The binder covered a patch of a bacterial acyl-CoA thioesterase made up of an exposed β-strand and the nearby end of a helix. Every structure and outcome here was predicted by computation, and none came from an assay.

Target sequence: MDKQGCYRHLIRVPYAHVDQMKFVYYANYLVYFEMARTGMLRDSGTPYSVLEERGVLLPVMAAHCEYRQPAHYEDLLAVDVDFPPFKGVRFRLNYKVWRVESGTDPQPADEDLLVEGYTEHVCMSPGGKVLRPDPAFVQLVRH

Starting binder, a 66-residue minibinder: METSVYRFVLRGAEVEVRITRRDGVYRVEVRKTYRGFILTIVVRLPRATRADAEAAARTAVEEIFR

Co-folded model of the target and the binder:
């Protein structure tokens, strides 16, 4: 695979995602992580809906968010997803959320890093059986 | 290094709040464990007071249940 395990998803922060102090609610970053990982799958040619149709679910077993600076209404956020090598059936996706001025910005300065975190997953059947990692994910692993 | 740890049950979930201070920077970690699922929120607070860290902890506890 020519792609080096990086995917960028862009989000313009809507008013609905912020609290009365105009800061994005912490829970919305988990939604942004989800949008980014499902976007990575879609971009690779296998949308998550296709995996569901063939009996493959992707539950979040653990999530971790570290908030360094708040995002505000109308910020443009870049959510970068990193999928490192793994062994076994459990895998981790890493996320960094940057404030950017355009989707083509290079990696911004450290003060523009707002949030970083990860999610941990298994592939699972609807009946709760842990499955081997689906080839659609394995192909996205960074070298 | 200064560390305070608080553990309690809220709405059926186990919650651990850990407030640490190192080199003038507070780090507030809130971990919710519910039926084996773990969600962790960490907030870094440079140049903050203990009161600021405690307020951030209360906010993070509220948010982790949203």
């Amino acid at each position: 695979m020519d792609k080096q395990g990086c995917y960028r998803h862009l989000i313009r922060v809507p008013y609905a995602h912020v609290d009365q102090m105009k800061f994005v609610y912490y829970a919305n970053y988990l939604v942004y992580f989800e949008m980014a990982r499902t976007g990575m799958l879609r971009d690779s040619g296998t949308p998550y809906s296709v995996l569901e149709e063939r009996g493959v679910l992707l539950p979040v077993m653990a999530a971790h968010c570290e908030y360094r600076q708040p995002a505000h209404y109308e910020d443009l956020l870049a959510v970068d997803v990193d999928f490192p090598p793994f062994k076994g059936v459990r895998f981790r996706l890493n996320y960094k959320v940057w404030r950017v001025e355009s989707g083509t910005d290079p990696q911004p300065a450290d003060e523009d890093l707002l949030v970083e975190g990860y999610t941990e997953h298994v592939c699972m059947s609807p009946g709760g059986k842990v499955l081997r990692p689906d080839p659609a994910f394995v192909q996205l692993v960074r070298h | 290094m200064e560390t305070s740890v608080y553990r309690f049950v809220l709405r059926g979930a186990e919650v651990e709040v850990r407030i640490t201070r190192r080199d003038g920077v507070y780090r507030v970690e809130v971990r919710k464990t519910y039926r084996g699922f773990i969600l962790t929120i960490v907030v870094r607070l440079p140049r903050a007071t203990r009161a600021d860290a405690e307020a951030a902890a209360r906010t993070a506890v509220e948010e982790i249940f949203r």

In the starting model, the binder's fourth strand ran along the target's Met61 to Tyr67, joined to it by backbone hydrogen bonds. The binder's helix and the loop after it lay against the target's Tyr25 and Tyr26. Each variant was built from, and compared with, the best design up to that point, called the current lead.

The binder edit phenylalanine 37 to methionine was evaluated first, and the predicted effect on binding was neutral. At the start of the binder's strand, Phe37 had rested against the target's Val60 and Met61, which methionine only grazed. The aromatic ring seemed to contribute little, and the starting design remained the current lead.

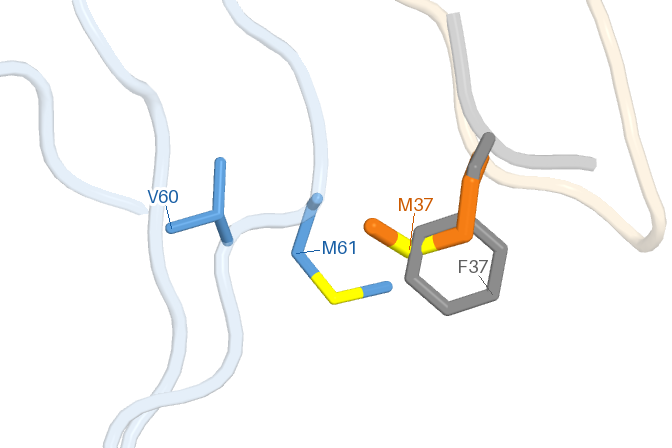
Phenylalanine 37 to methionine beside the target's Val60 and Met61, with the old side chain gray, the new one orange and target residues blue. Here and below, any dashes link polar atoms that lie close in one sampled model; some don't hold up in repeat predictions, and the text doesn't count them.

With isoleucine 38 to leucine and glutamate 63 to leucine, predicted binding went down. The binder's Ile38 had made a backbone hydrogen bond to the target's Ala63, while its helix residue Glu63 had lain against Tyr25 and Tyr26 and hydrogen-bonded to the Tyr26 backbone. The variant could not be placed reliably and was dropped. A leucine side chain cannot form that hydrogen bond, a plausible cause, though the edits were not separated.

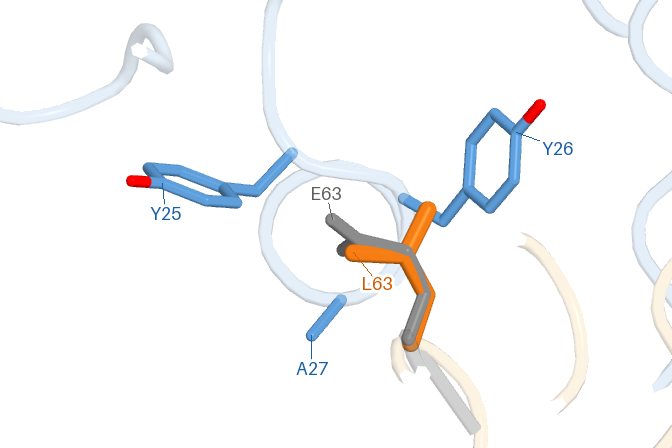
Glutamate 63 to leucine, laid onto the earlier pose, near the target's Tyr25, Tyr26 and Ala27.

There was reason to expect that isoleucine 41 to leucine made binding stronger. In the middle of the binder's strand, Ile41 had touched the target's Tyr26 and Tyr67. Leucine kept only Tyr67, while the binder's Arg66 gained contact with the target's Ala27. The differently branched side chain may have let the surfaces settle together better. This variant became the current lead.

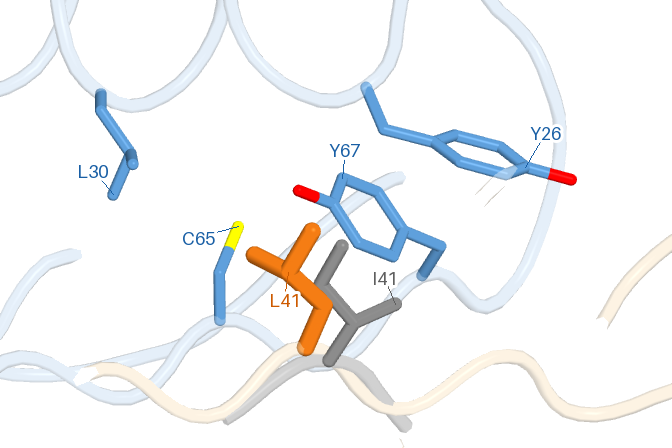
Isoleucine 41 to leucine among the target's Tyr26, Leu30, Cys65 and Tyr67.

Next came alanine 60 to leucine in the binder's helix, and the modelled outcome was an improvement. Both side chains met the target's Tyr26, but the larger leucine probably covered more of its ring. The edit was carried forward, even though the binder's Val43 lost touch with Tyr26. The binder's Arg44 also no longer sat near the target's Arg68, which may have eased a repulsion.

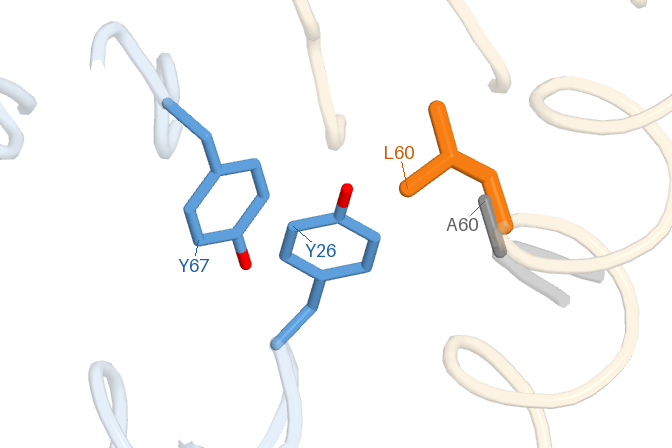
Alanine 60 to leucine beside the target's Tyr26 and Tyr67.

For arginine 44 to glutamate, the computed call was strongly unfavorable. In the current lead, this strand residue lay against the target's Glu66, formed a salt bridge with it and made a backbone hydrogen bond to Tyr67. The variant had no dependable bound structure, likely because reversing the charge turned attraction into repulsion. Arginine stayed.

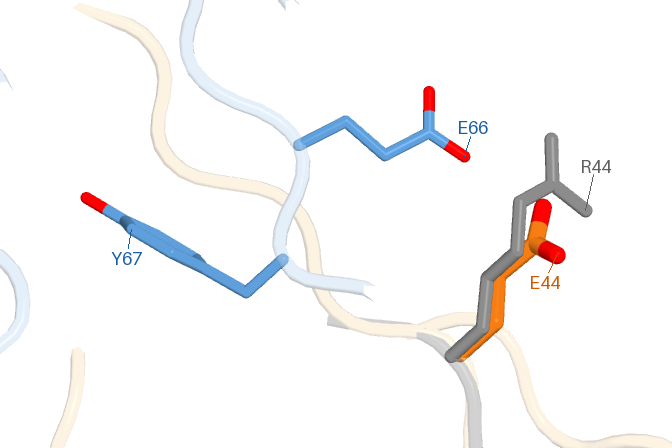
Arginine 44 to glutamate, laid onto the earlier pose, near the target's Glu66 and Tyr67.

Under isoleucine 38 to proline and leucine 41 to isoleucine, predicted binding fell steeply. The binder's Ile38 had touched the target's Ala62 and made backbone hydrogen bonds to Met61 and Ala63, and Leu41 had met Tyr67. No convincing complex emerged, and neither edit was kept. Proline lacks a backbone amide hydrogen and probably disrupted the strand pairing, while the other edit undid an earlier gain.

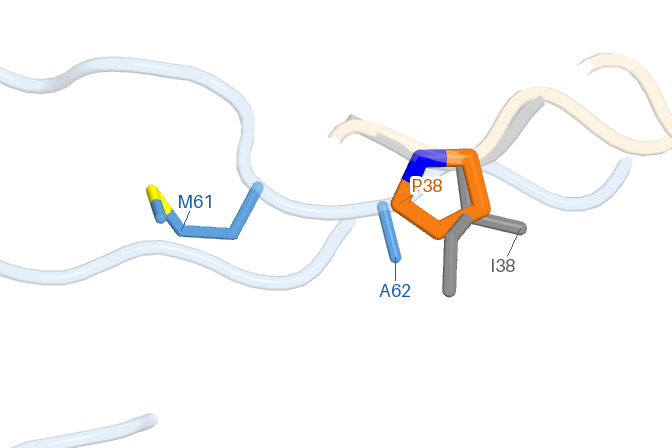
Isoleucine 38 to proline, laid onto the earlier pose, near the target's Met61 and Ala62.

Leucine 39 to lysine was expected to make binding much weaker. From the binder's strand, Leu39 had nestled against the target's Leu30 and Ala63. With lysine, the binder's placement became uncertain, presumably because a charged group is costly to bury between nonpolar side chains. The current lead stood.

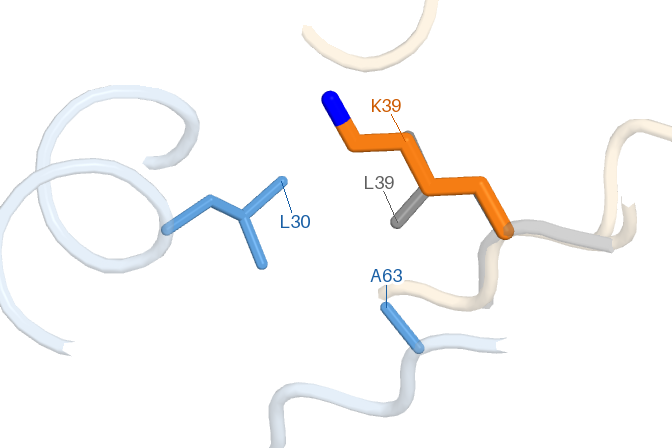
Leucine 39 to lysine, laid onto the earlier pose, near the target's Leu30 and Ala63.

Two edits were then made together, leucine 41 to glutamate and glutamate 63 to threonine, and the predicted outcome was a large decline. The binder's Leu41 had leaned on the target's Tyr67, and its Glu63 had touched Tyr25 and Tyr26 while hydrogen-bonding to the backbone of Tyr26 and Ala27. The variant lacked a trustworthy pose and was discarded. Either a buried charge at 41 or too short a reach at 63 could have been responsible.

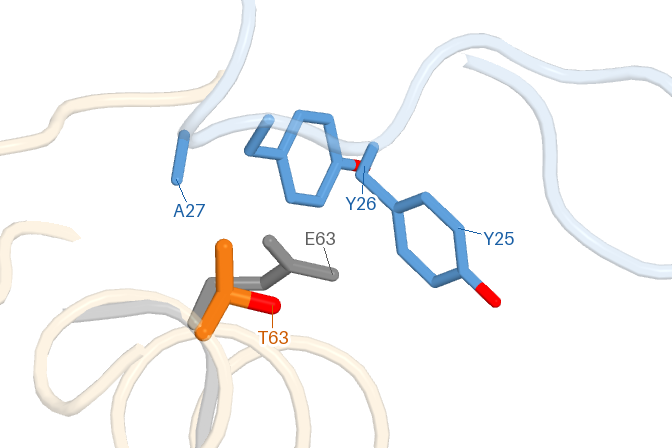
Glutamate 63 to threonine, laid onto the earlier pose, near the target's Tyr25, Tyr26 and Ala27.

Valine 42 to isoleucine and arginine 66 to glutamine were evaluated as a pair, and the prediction was unfavorable. Ile42 preserved the strand's backbone bonds to the target's Cys65 and Tyr67 and its contact with Glu66, and added His64. In the binder's loop, however, Arg66 had lain across the target's Tyr25 and Ala27, whereas glutamine made no lasting contact. That loss seemed the likelier cause, but both edits were left behind.

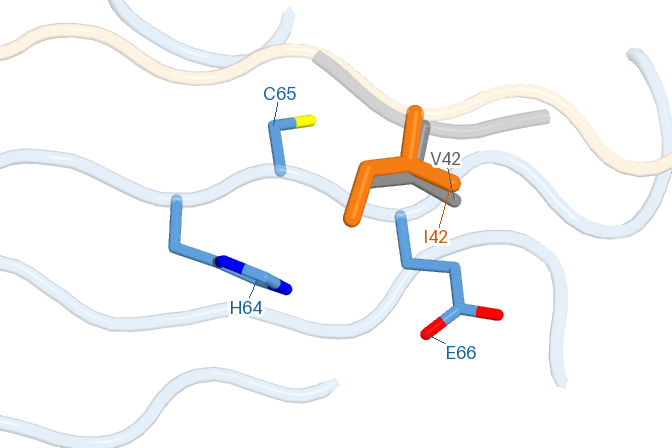
Valine 42 to isoleucine beside the target's His64, Cys65 and Glu66.

With phenylalanine 37 to valine and leucine 39 to isoleucine, predicted binding went up. Phe37 had been touching the target's Met61, while valine only brushed Val60 and Met61. Ile39 retained the target's Ala63 but gave up Leu30. These thinner contacts did not explain the gain, although β-branched residues suit strands and may have steadied the binder's edge. The pair entered the current lead.

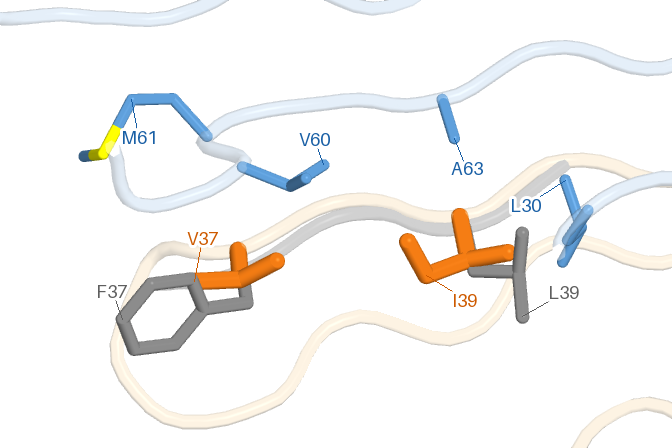
Leucine 39 to isoleucine and phenylalanine 37 to valine, with the target's Leu30, Val60, Met61 and Ala63.

There was reason to expect that leucine 41 to glycine, with arginine 44 to tryptophan, made binding far weaker. The edits removed the side chain that met the target's Tyr67 and the charge that paired with its Glu66, and the model found no reliable fit. Glycine also tends to destabilize strands. The blame could not be divided, and neither edit was retained.

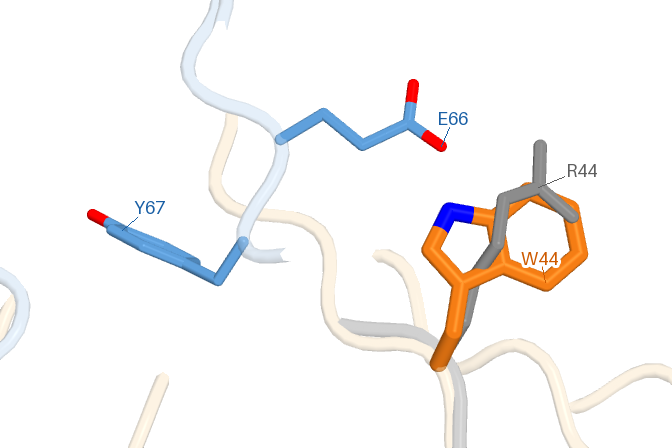
Arginine 44 to tryptophan, laid onto the earlier pose, near the target's Glu66 and Tyr67.

The binder's strand then received valine 43 to isoleucine, and the computed outcome was essentially no change. Valine had touched the target's Tyr67, and isoleucine reached Tyr26 as well. A little more nonpolar contact apparently bought nothing here, so the current lead kept valine.

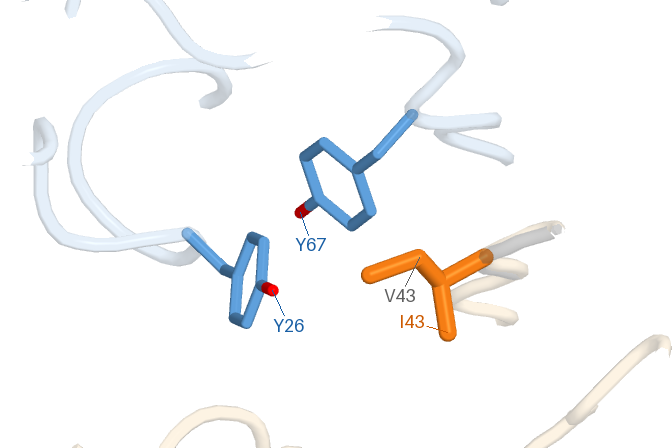
Valine 43 to isoleucine beside the target's Tyr26 and Tyr67.

For leucine 41 to phenylalanine together with valine 43 to lysine, the predicted call was favorable. Where leucine had met only the target's Tyr67, phenylalanine also reached Leu30 and Cys65. Lys43 traded valine's contact with Tyr67 for a place against Tyr26, to which it hydrogen-bonded, and the binder's Leu60 picked up Tyr67. Fuller packing and the new polar contact may both have helped. This variant became the current lead.

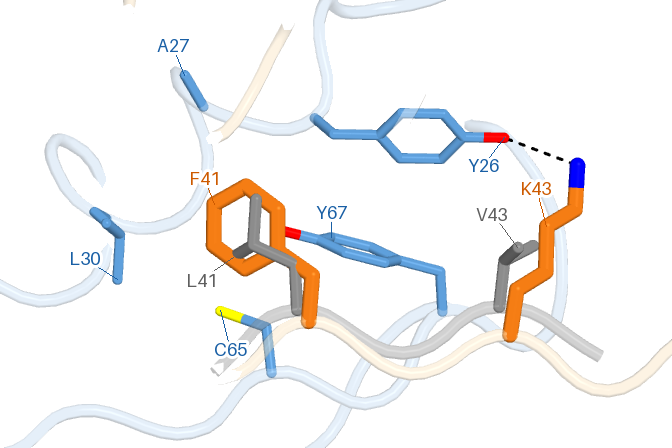
Leucine 41 to phenylalanine and valine 43 to lysine among the target's Tyr26, Ala27, Leu30, Cys65 and Tyr67.

With isoleucine 39 to lysine and threonine 40 to valine, modelled binding dropped sharply. Ile39 had sat against the target's Ala63, and Thr40 had touched His64 while making backbone bonds to Ala63 and Cys65. The variant gave no credible complex and was set aside. Lysine at 39 had already been very damaging alone, so little could be inferred about valine at 40.

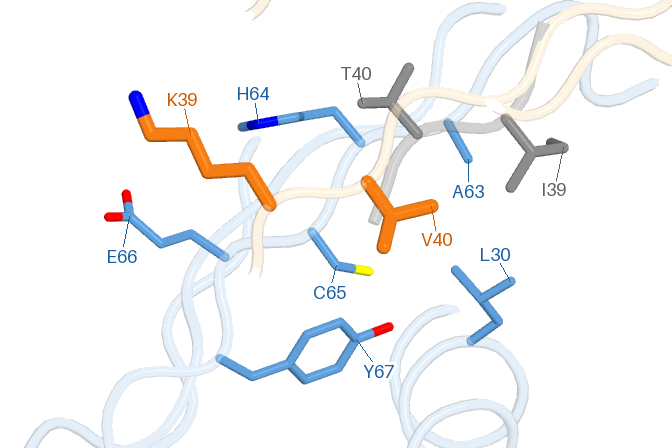
Threonine 40 to valine and isoleucine 39 to lysine, laid onto the earlier pose, with the target's Leu30 and Ala63 to Tyr67.

Arginine 66 to isoleucine was expected to make binding weaker. The shorter side chain in the binder's loop kept the target's Ala27 but lost Tyr25, and new contacts from the binder's Phe41 to Tyr26 and Ala27 did not compensate. As with glutamine earlier, this suggested that arginine's long reach to the tyrosine ring mattered. Arginine was retained.

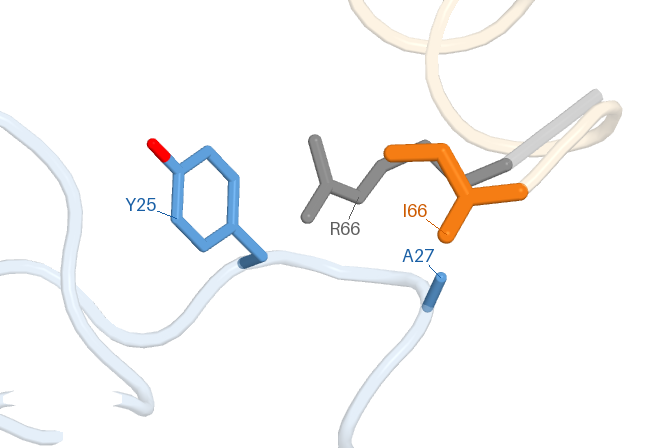
Arginine 66 to isoleucine beside the target's Tyr25 and Ala27.

Another edit to the binder was lysine 43 to glutamine, and the predicted outcome was about the same binding. Glutamine still hydrogen-bonded to the target's Tyr26, although it no longer lay against it. A positive charge therefore seemed unnecessary here. The current lead kept lysine.

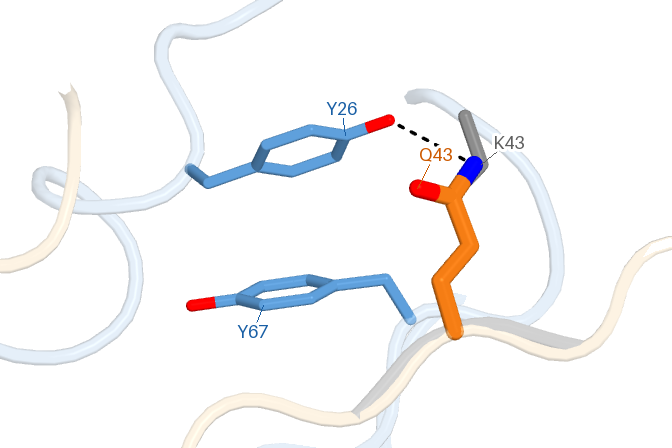
Lysine 43 to glutamine beside the target's Tyr26 and Tyr67.

The best design overall carried Val37, Ile39, Phe41, Lys43 and Leu60. It was predicted to bind far better than the starting design, and its interface was modelled with confidence.

Final binder: METSVYRFVLRGAEVEVRITRRDGVYRVEVRKTYRGVIITFVKRLPRATRADAEAAARTLVEEIFR

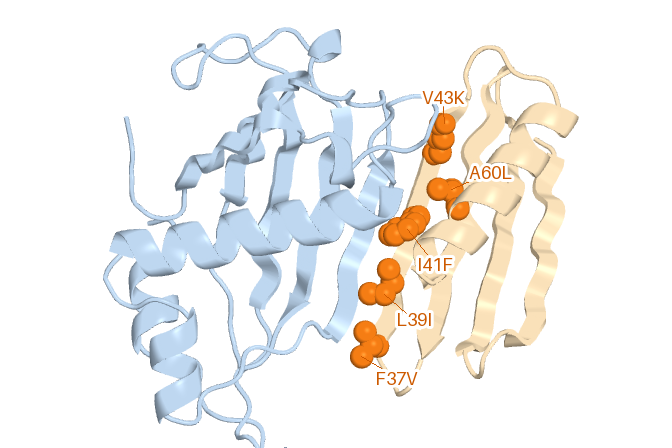
The whole final complex, with the target pale blue, the binder pale orange and the side chains that differ from the start as orange spheres.

Taken together, the predictions favored a binder strand whose positions 38, 40 and 42 paired through the backbone with the target's Met61, Ala63, Cys65 and Tyr67. They favored nonpolar side chains in between: isoleucine or leucine at 39 against the target's Ala63, and leucine or phenylalanine at 41 against Tyr67. Arginine at 44 suited the target's Glu66. Binder positions 37 and 43 were more forgiving, with lysine or glutamine at 43 able to hydrogen-bond to Tyr26. Over the target's Tyr25, Tyr26 and Ala27, the preferred binder residues were leucine at 60, glutamate at 63 and arginine at 66.

The predictions argued most directly against lysine at binder position 39, an acid at 44 and a shorter side chain at 66. Proline at 38, glycine or glutamate at 41, tryptophan at 44 and replacements for the binder's Glu63 also looked best avoided, though each was seen only alongside another edit.